# Fitting a helical minibinder to an acidic surface

How do you grip a protein surface that is crowded with carboxylates, yet also offers a tryptophan and a stretch of glycine backbone? Charges need partners, while the nonpolar patches need side chains of the right shape.

Our target is a contact-dependent growth inhibition system immunity protein from Priestia: MLEEKMWLLIEEFEELSEFLGGYFHQDMEPLEEVWAEIVENANRKNTTLLLNDIDRFLNSNLSHIEKEEFIKENCDLYFPAINTTPLEWLIQMQIEFKKLLPSLKD

We start from this 79-residue minibinder: SSSFISIIKSFISILIFRVQFRIQQLKARIKRRERKIENSDDDSDDGDDDREKYRELLRRLEELRIILIFLISILSSLS

Predicted starting complex, target first:
């Protein structure tokens, strides 16, 4: 993927890219602690915005390869180590946030 | 030759992209810490730890911005 296109996608999917980079960075804690932090910081507004970006991203005209590259470039997880692909992982994150949403405060 | 210089320019451009990406990632982390500090009790031990982590991220951001300026300067001098 061209660098210019990557920056345009980061801008287009701002809530998604900030989620990936803000939580899944070079210095991230173990995943259980990262998830606890995500839940602690979640509210109905920011989770709804994130879910909207995930839905738009998944339903975009990007190819499978382009979607995988975007997630890998913005997320420091090593996906083979957790037995998943970048795209499968994001779909699972979408499911978890949908489960979480009803319990969140406004 | 111009081919060798072109290879060097490409390498510097890749480094610039990687540094810009790390700057973006740090900005996302900093934004999250700012919200956490805004909502925290400043008197607690946890509040002091969060502020120290925030200051560390700011220092790393400054360091990367200096590196970015340096790389852009190198690329410009090769033009």
């Amino acid at each position: 993927m061209l660098e210019e296109k990557m920056w345009l996608l980061i801008e287009e999917f701002e809530e998604l890219s900030e989620f990936l980079g803000g939580y899944f960075h070079q210095d991230m804690e173990p995943l259980e602690e990262v998830w606890a932090e995500i839940v602690e910081n979640a509210n109905r507004k920011n989770t709804t915005l994130l879910l909207n970006d995930i839905d738009r991203f998944l339903n975009s005209n990007l190819s499978h390869i382009e979607k995988e590259e975007f997630i890998k470039e913005n997320c420091d997880l090593y996906f083979p180590a957790i037995n998943t692909t970048p795209l499968e992982w994001l779909i699972q994150m979408q499911i978890e946030f949908k489960k979480l949403l009803p319990s969140l405060k406004d | 030759s111009s081919s060798f210089i072109s290879i060097i320019k490409s390498f510097i451009s890749i480094l610039i992209f990687r540094v810009q990406f790390r700057i973006q990632q740090l900005k996302a982390r900093i934004k999250r810490r700012e919200r956490k500090i805004e909502n925290s009790d400043d008197d607690s031990d946890d509040g002091d730890d969060d502020r120290e982590k925030y200051r560390e991220l700011l220092r790393r951001l400054e360091e990367l911005r200096i590196i970015l300026i340096f790389l852009i300067s190198i690329l410009s001098s090769l033009s």

Every structure and binding outcome here comes from a model, and none is measured. The binder's first helix lies across the site, and its second contributes R60. Each variant adds mutations to the working design, the best binder so far, and is compared with it.

## Along the first helix

With R32E in place, predicted binding is far weaker than for the starting design. The binder's R32 hydrogen-bonds to the backbone of the target's G22, lies against Y23 and pairs with E37. With glutamate, the model cannot place the binder reliably. We can infer that an acid is unwelcome so near E37. We keep arginine.

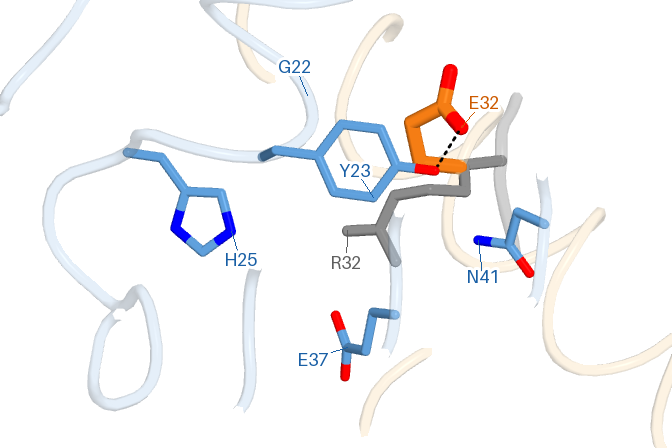
R32E near the target's G22, Y23 and E37, with the old side chain gray, the new one orange and target residues blue. Here and below, any dashes link polar atoms that lie close in one sampled model; some don't hold up in repeat predictions, and the text doesn't count them.

Per the model, F21L probably boosts affinity. Phenylalanine touches the target's W7, E73 and N74, whereas leucine keeps only W7. Lost contacts hardly explain a gain, though a smaller side chain may fit more comfortably. This becomes the working design.

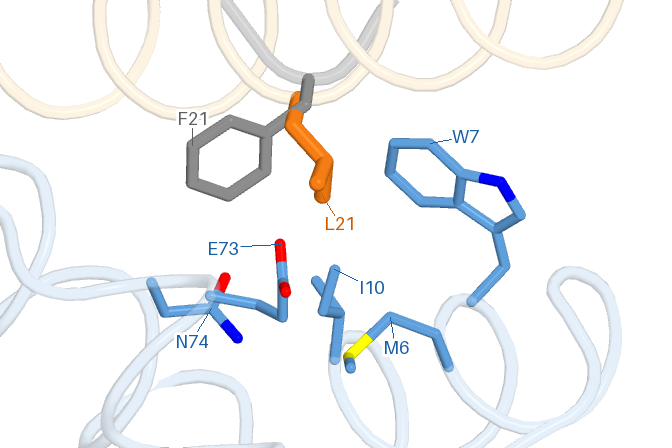
F21L beside the target's W7, E73 and N74.

Applied to this binder, Q25K+R32T+D49K is predicted to be beneficial. Q25 touches the target's G21 and hydrogen-bonds to D76. Lysine makes a salt bridge to D76, hydrogen-bonds to the E73 backbone and rests against N74. T32 still covers the target's G22 and Y23 without reaching E37, so that salt bridge appears dispensable. Position 49, on the second helix, stays out of contact. We cannot divide the credit, and all three go forward.

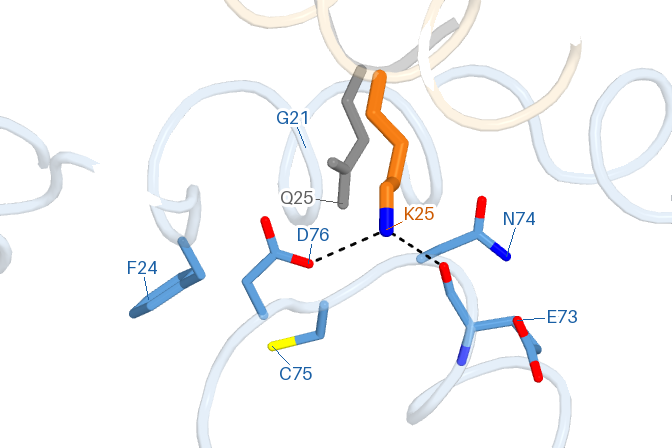
Q25K with the target's G21, E73, N74 and D76.

The binder with Q20F+R22H+A28H is a much weaker predicted hit than the working design. F20 touches the target's W7, as glutamine does, but H22 gives up arginine's contact with Q26 and its salt bridge to D76. Where alanine sits against the target's E18 and G21, H28 also reaches S17, while the binder's Q24 loses W7 and I10. Lost charge pairing or extra bulk could be responsible. We keep none of them.

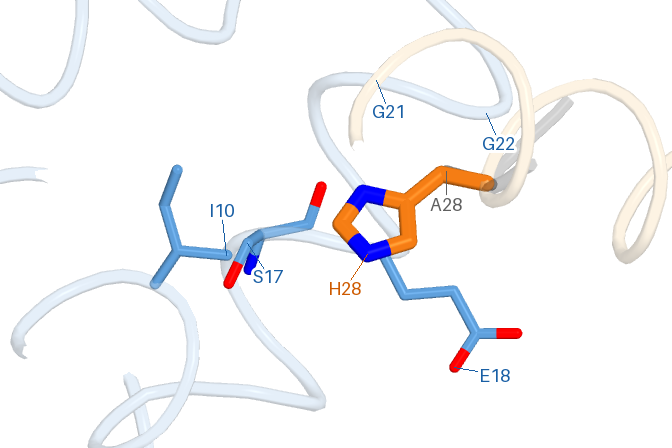
A28H facing the target's S17, E18 and G21.

## The tryptophan patch and the acidic loop

With L21R+R29L in place, modelled binding is far weaker. R21 stays on the target's W7 and adds hydrogen bonds to N74 and the E73 backbone. L29 still touches the target's H25 but loses arginine's hydrogen bond to it and the salt bridge to D27. The binder's R22 also lets go of D76. The new hydrogen bonds apparently cannot cover those losses, and the working design stands.

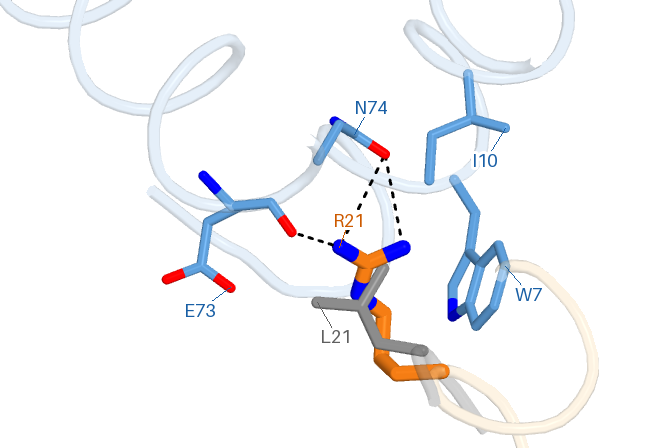
L21R among the target's W7, E73 and N74.

F17W+K31F+K53I probably lowers affinity, according to the model. W17 covers the same target residues as phenylalanine: E3, M6 and W7. F31 only grazes the target's E18, where lysine makes a salt bridge, and I53 loses a faint contact with D27. The missing salt bridge is a plausible cause, though it is not isolated. We set these aside.

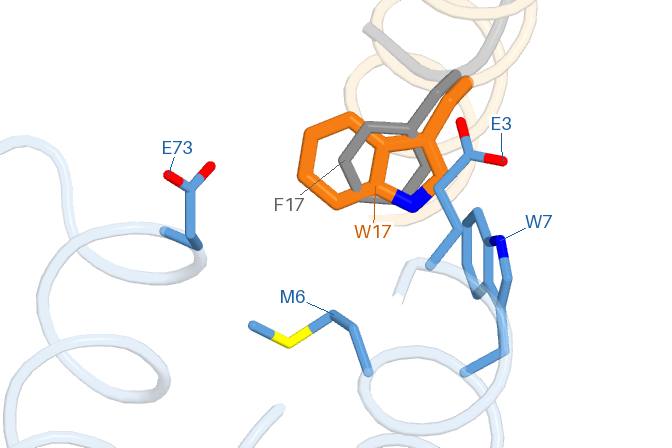
F17W against the target's E3, M6 and W7.

I12T+I14H is predicted to be neutral for binding. Position 12 has no lasting target contact either way. At 14, histidine turns a glancing contact with the target's E3 into a hydrogen bond, perhaps worth little at an edge where water competes. Both isoleucines stay.

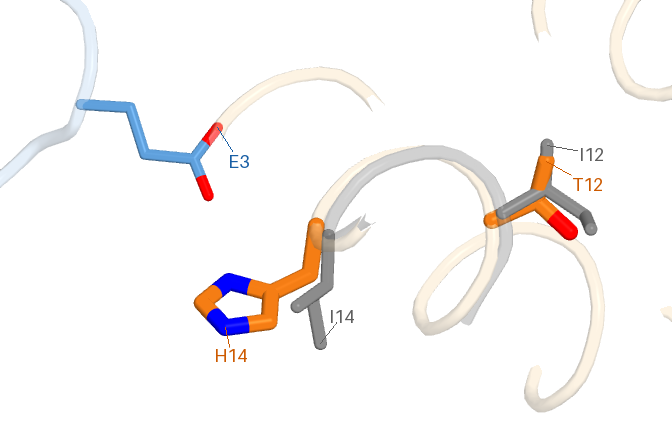
I14H and I12T, shown with the target's E3.

The binder with F17L+R18K+R29M comes out as a much weaker hit in the model. L17 touches the target's E3 and E4, abandoning M6 and W7. K18 pairs with the target's E3 instead of E73. M29 keeps contact with H25 but has no charge to offer D27, and the binder's R22 again loses D76. With packing and charge pairing both disturbed, we cannot blame one mutation, and we keep none.

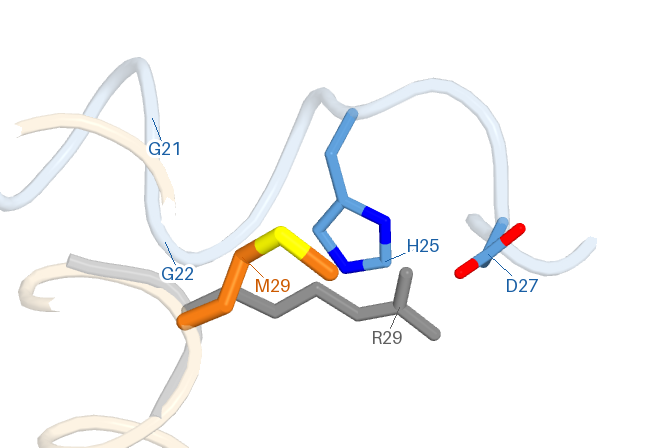
R29M near the target's H25 and D27.

With I14L+F17L+R29Y in place, predicted binding is weaker than for the working design. L14 sits more fully against the target's E3, and L17 again leaves M6 and W7. Tyrosine at 29 touches the target's H25 and D27, replacing the salt bridge with a hydrogen bond to D27. That may be why the drop is milder than in the previous variant, although other mutations differ too. The working design is unchanged.

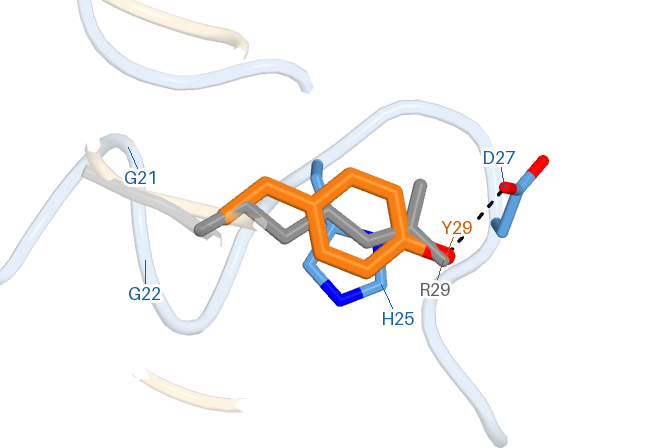
R29Y beside the target's H25 and D27.

## Across the interface and onto the second helix

Per the model, K36L probably does not alter affinity. Lysine, toward the far end of the first helix, only brushes the target's E37 and N41. Leucine brushes those and E40. A nearby charge with no real pairing seems to contribute little. We leave K36 as it is.

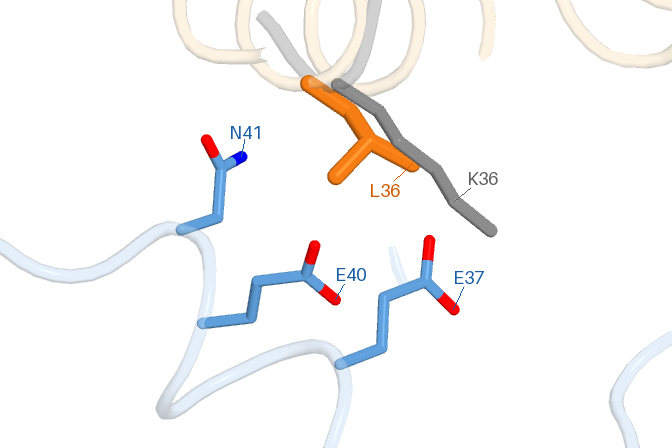
K36L near the target's E37, E40 and N41.

Applied to this binder, I14L+R60F is predicted to be strongly detrimental. L14 only skims the target's E3, much like isoleucine. R60 reaches from the second helix to pair with the target's D27, while F60 has no stable contact. That lost pairing is the likelier cause, and we discard both mutations.

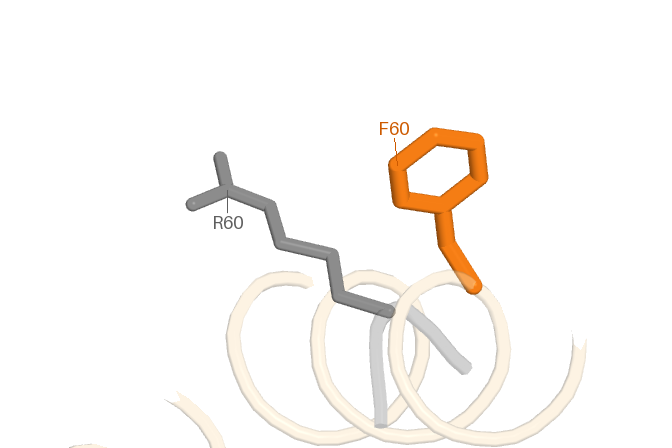
R60F, with the old binder laid onto the new pose and no target residue close enough to be drawn.

The binder with Q20L+K36Y+R60Y is a far weaker predicted hit. L20 keeps glutamine's contact with the target's W7, and Y36 settles against E40 and N41. Y60 loses the D27 salt bridge, and the binder's R22 loses its bridge to D76. A second large drop without R60 strengthens our suspicion that it matters. Nothing carries forward.

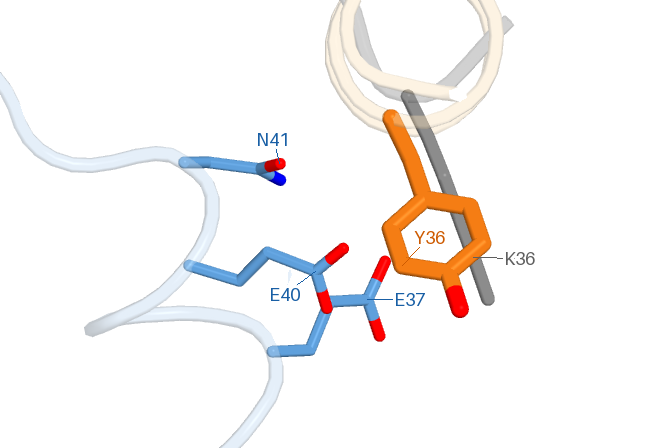
K36Y with the target's E37, E40 and N41.

With Q20E in place, computed binding is about the same. Glutamate lies against the target's W7 just as glutamine does, suggesting that the contact depends on their shared carbon stem. Even this acidic target tolerates an acid here, though we retain Q20.

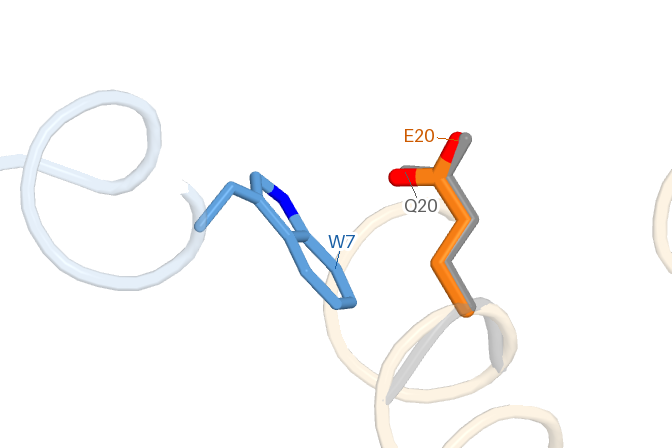
Q20E against the target's W7.

Per the model, F17L+R29L probably lowers affinity sharply. It removes both the ring that covers the target's M6 and W7 and the arginine that engages H25 and D27. No trustworthy arrangement emerges, so we cannot describe new contacts. Weakening two separate anchors may be too much, and we keep both original residues.

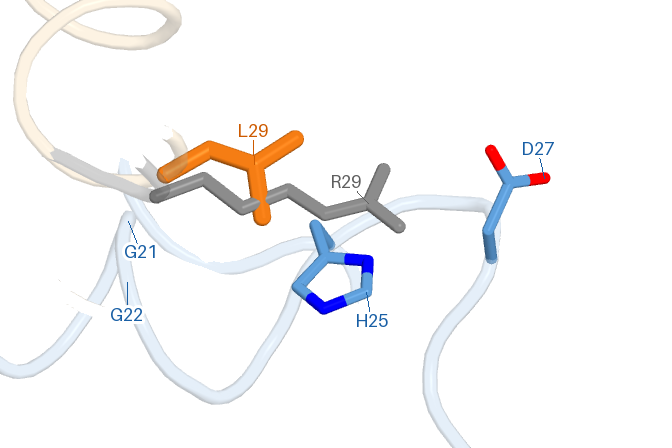
R29L with the target's H25 and D27.

R35F+K53E is predicted to be beneficial for binding. R35 scarcely reaches the target's E18, whereas phenylalanine rests on N41. E53 drops lysine's marginal contact with D27, and the binder's R33 gains a salt bridge to the target's E37. The ring's packing or this new pairing may help, but neither mutation is tested alone. Both enter the working design.

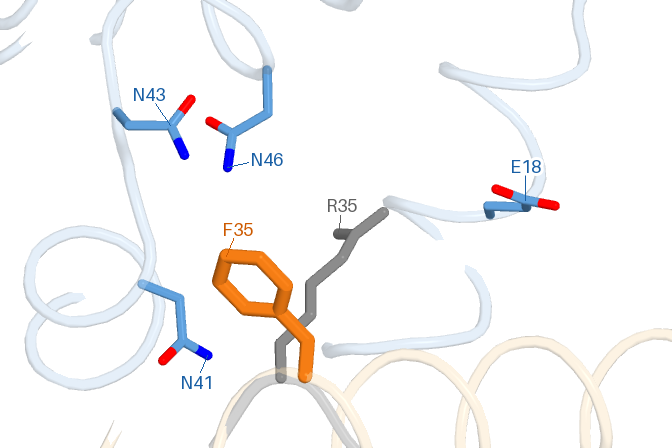
R35F among the target's E18, N41, N43 and N46.

The binder with I14H+R29V+D50Y is a weaker predicted hit than this new working design. H14 again hydrogen-bonds to the target's E3, and position 50 stays out of contact. V29 touches the target's G22 and H25 but loses D27. Since I14H appears in an earlier neutral variant, the lost salt bridge is the natural suspect. We keep none of these.

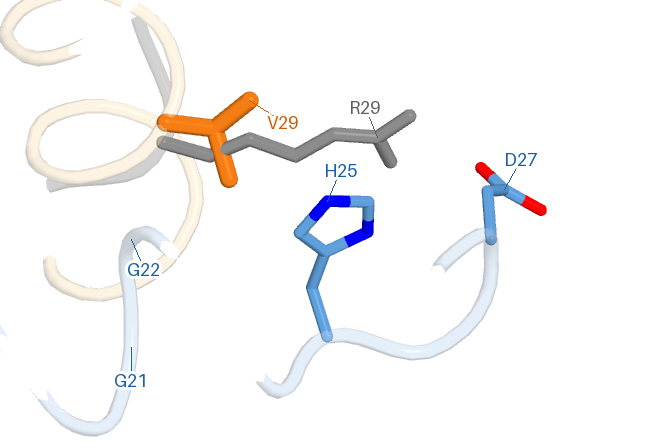
R29V near the target's G22, H25 and D27.

## What the target wants

The best design carries F21L+Q25K+R32T+R35F+D49K+K53E. It is predicted to bind far better than the start, with a confidently modelled interface.

Its sequence is: SSSFISIIKSFISILIFRVQLRIQKLKARIKTREFKIENSDDDSDDGDKDREEYRELLRRLEELRIILIFLISILSSLS

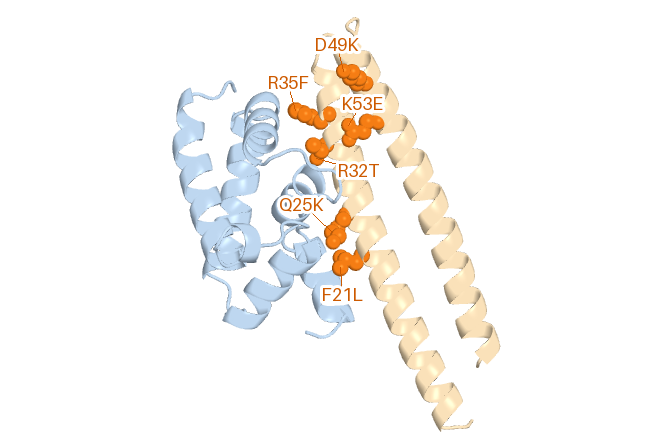
The final complex, with the target pale blue, the binder pale orange and side chains that differ from the start as orange spheres.

The predictions favor positive side chains that actually reach a carboxylate: the binder's R29 and R60 at the target's D27, R22 and K25 at D76, R18 at E73, K31 at E18 and R33 at E37. Every variant replacing R29 or R60 fares worse, although each also carries other mutations.

Around the target's W7, the predictions favor leucine over phenylalanine at binder position 21, and keeping F17, which also covers M6. Q24 adds packing on W7 and I10. Compact A28 and T32 suit the target's G21 to Y23 stretch, and F35 accompanies a gain near N41. Binder positions 12, 14, 20 and 36 tolerate some change.

The model points us away from an acid at 32, from leucine at 17 and, above all, from trading the arginines at the target's D27 for uncharged side chains.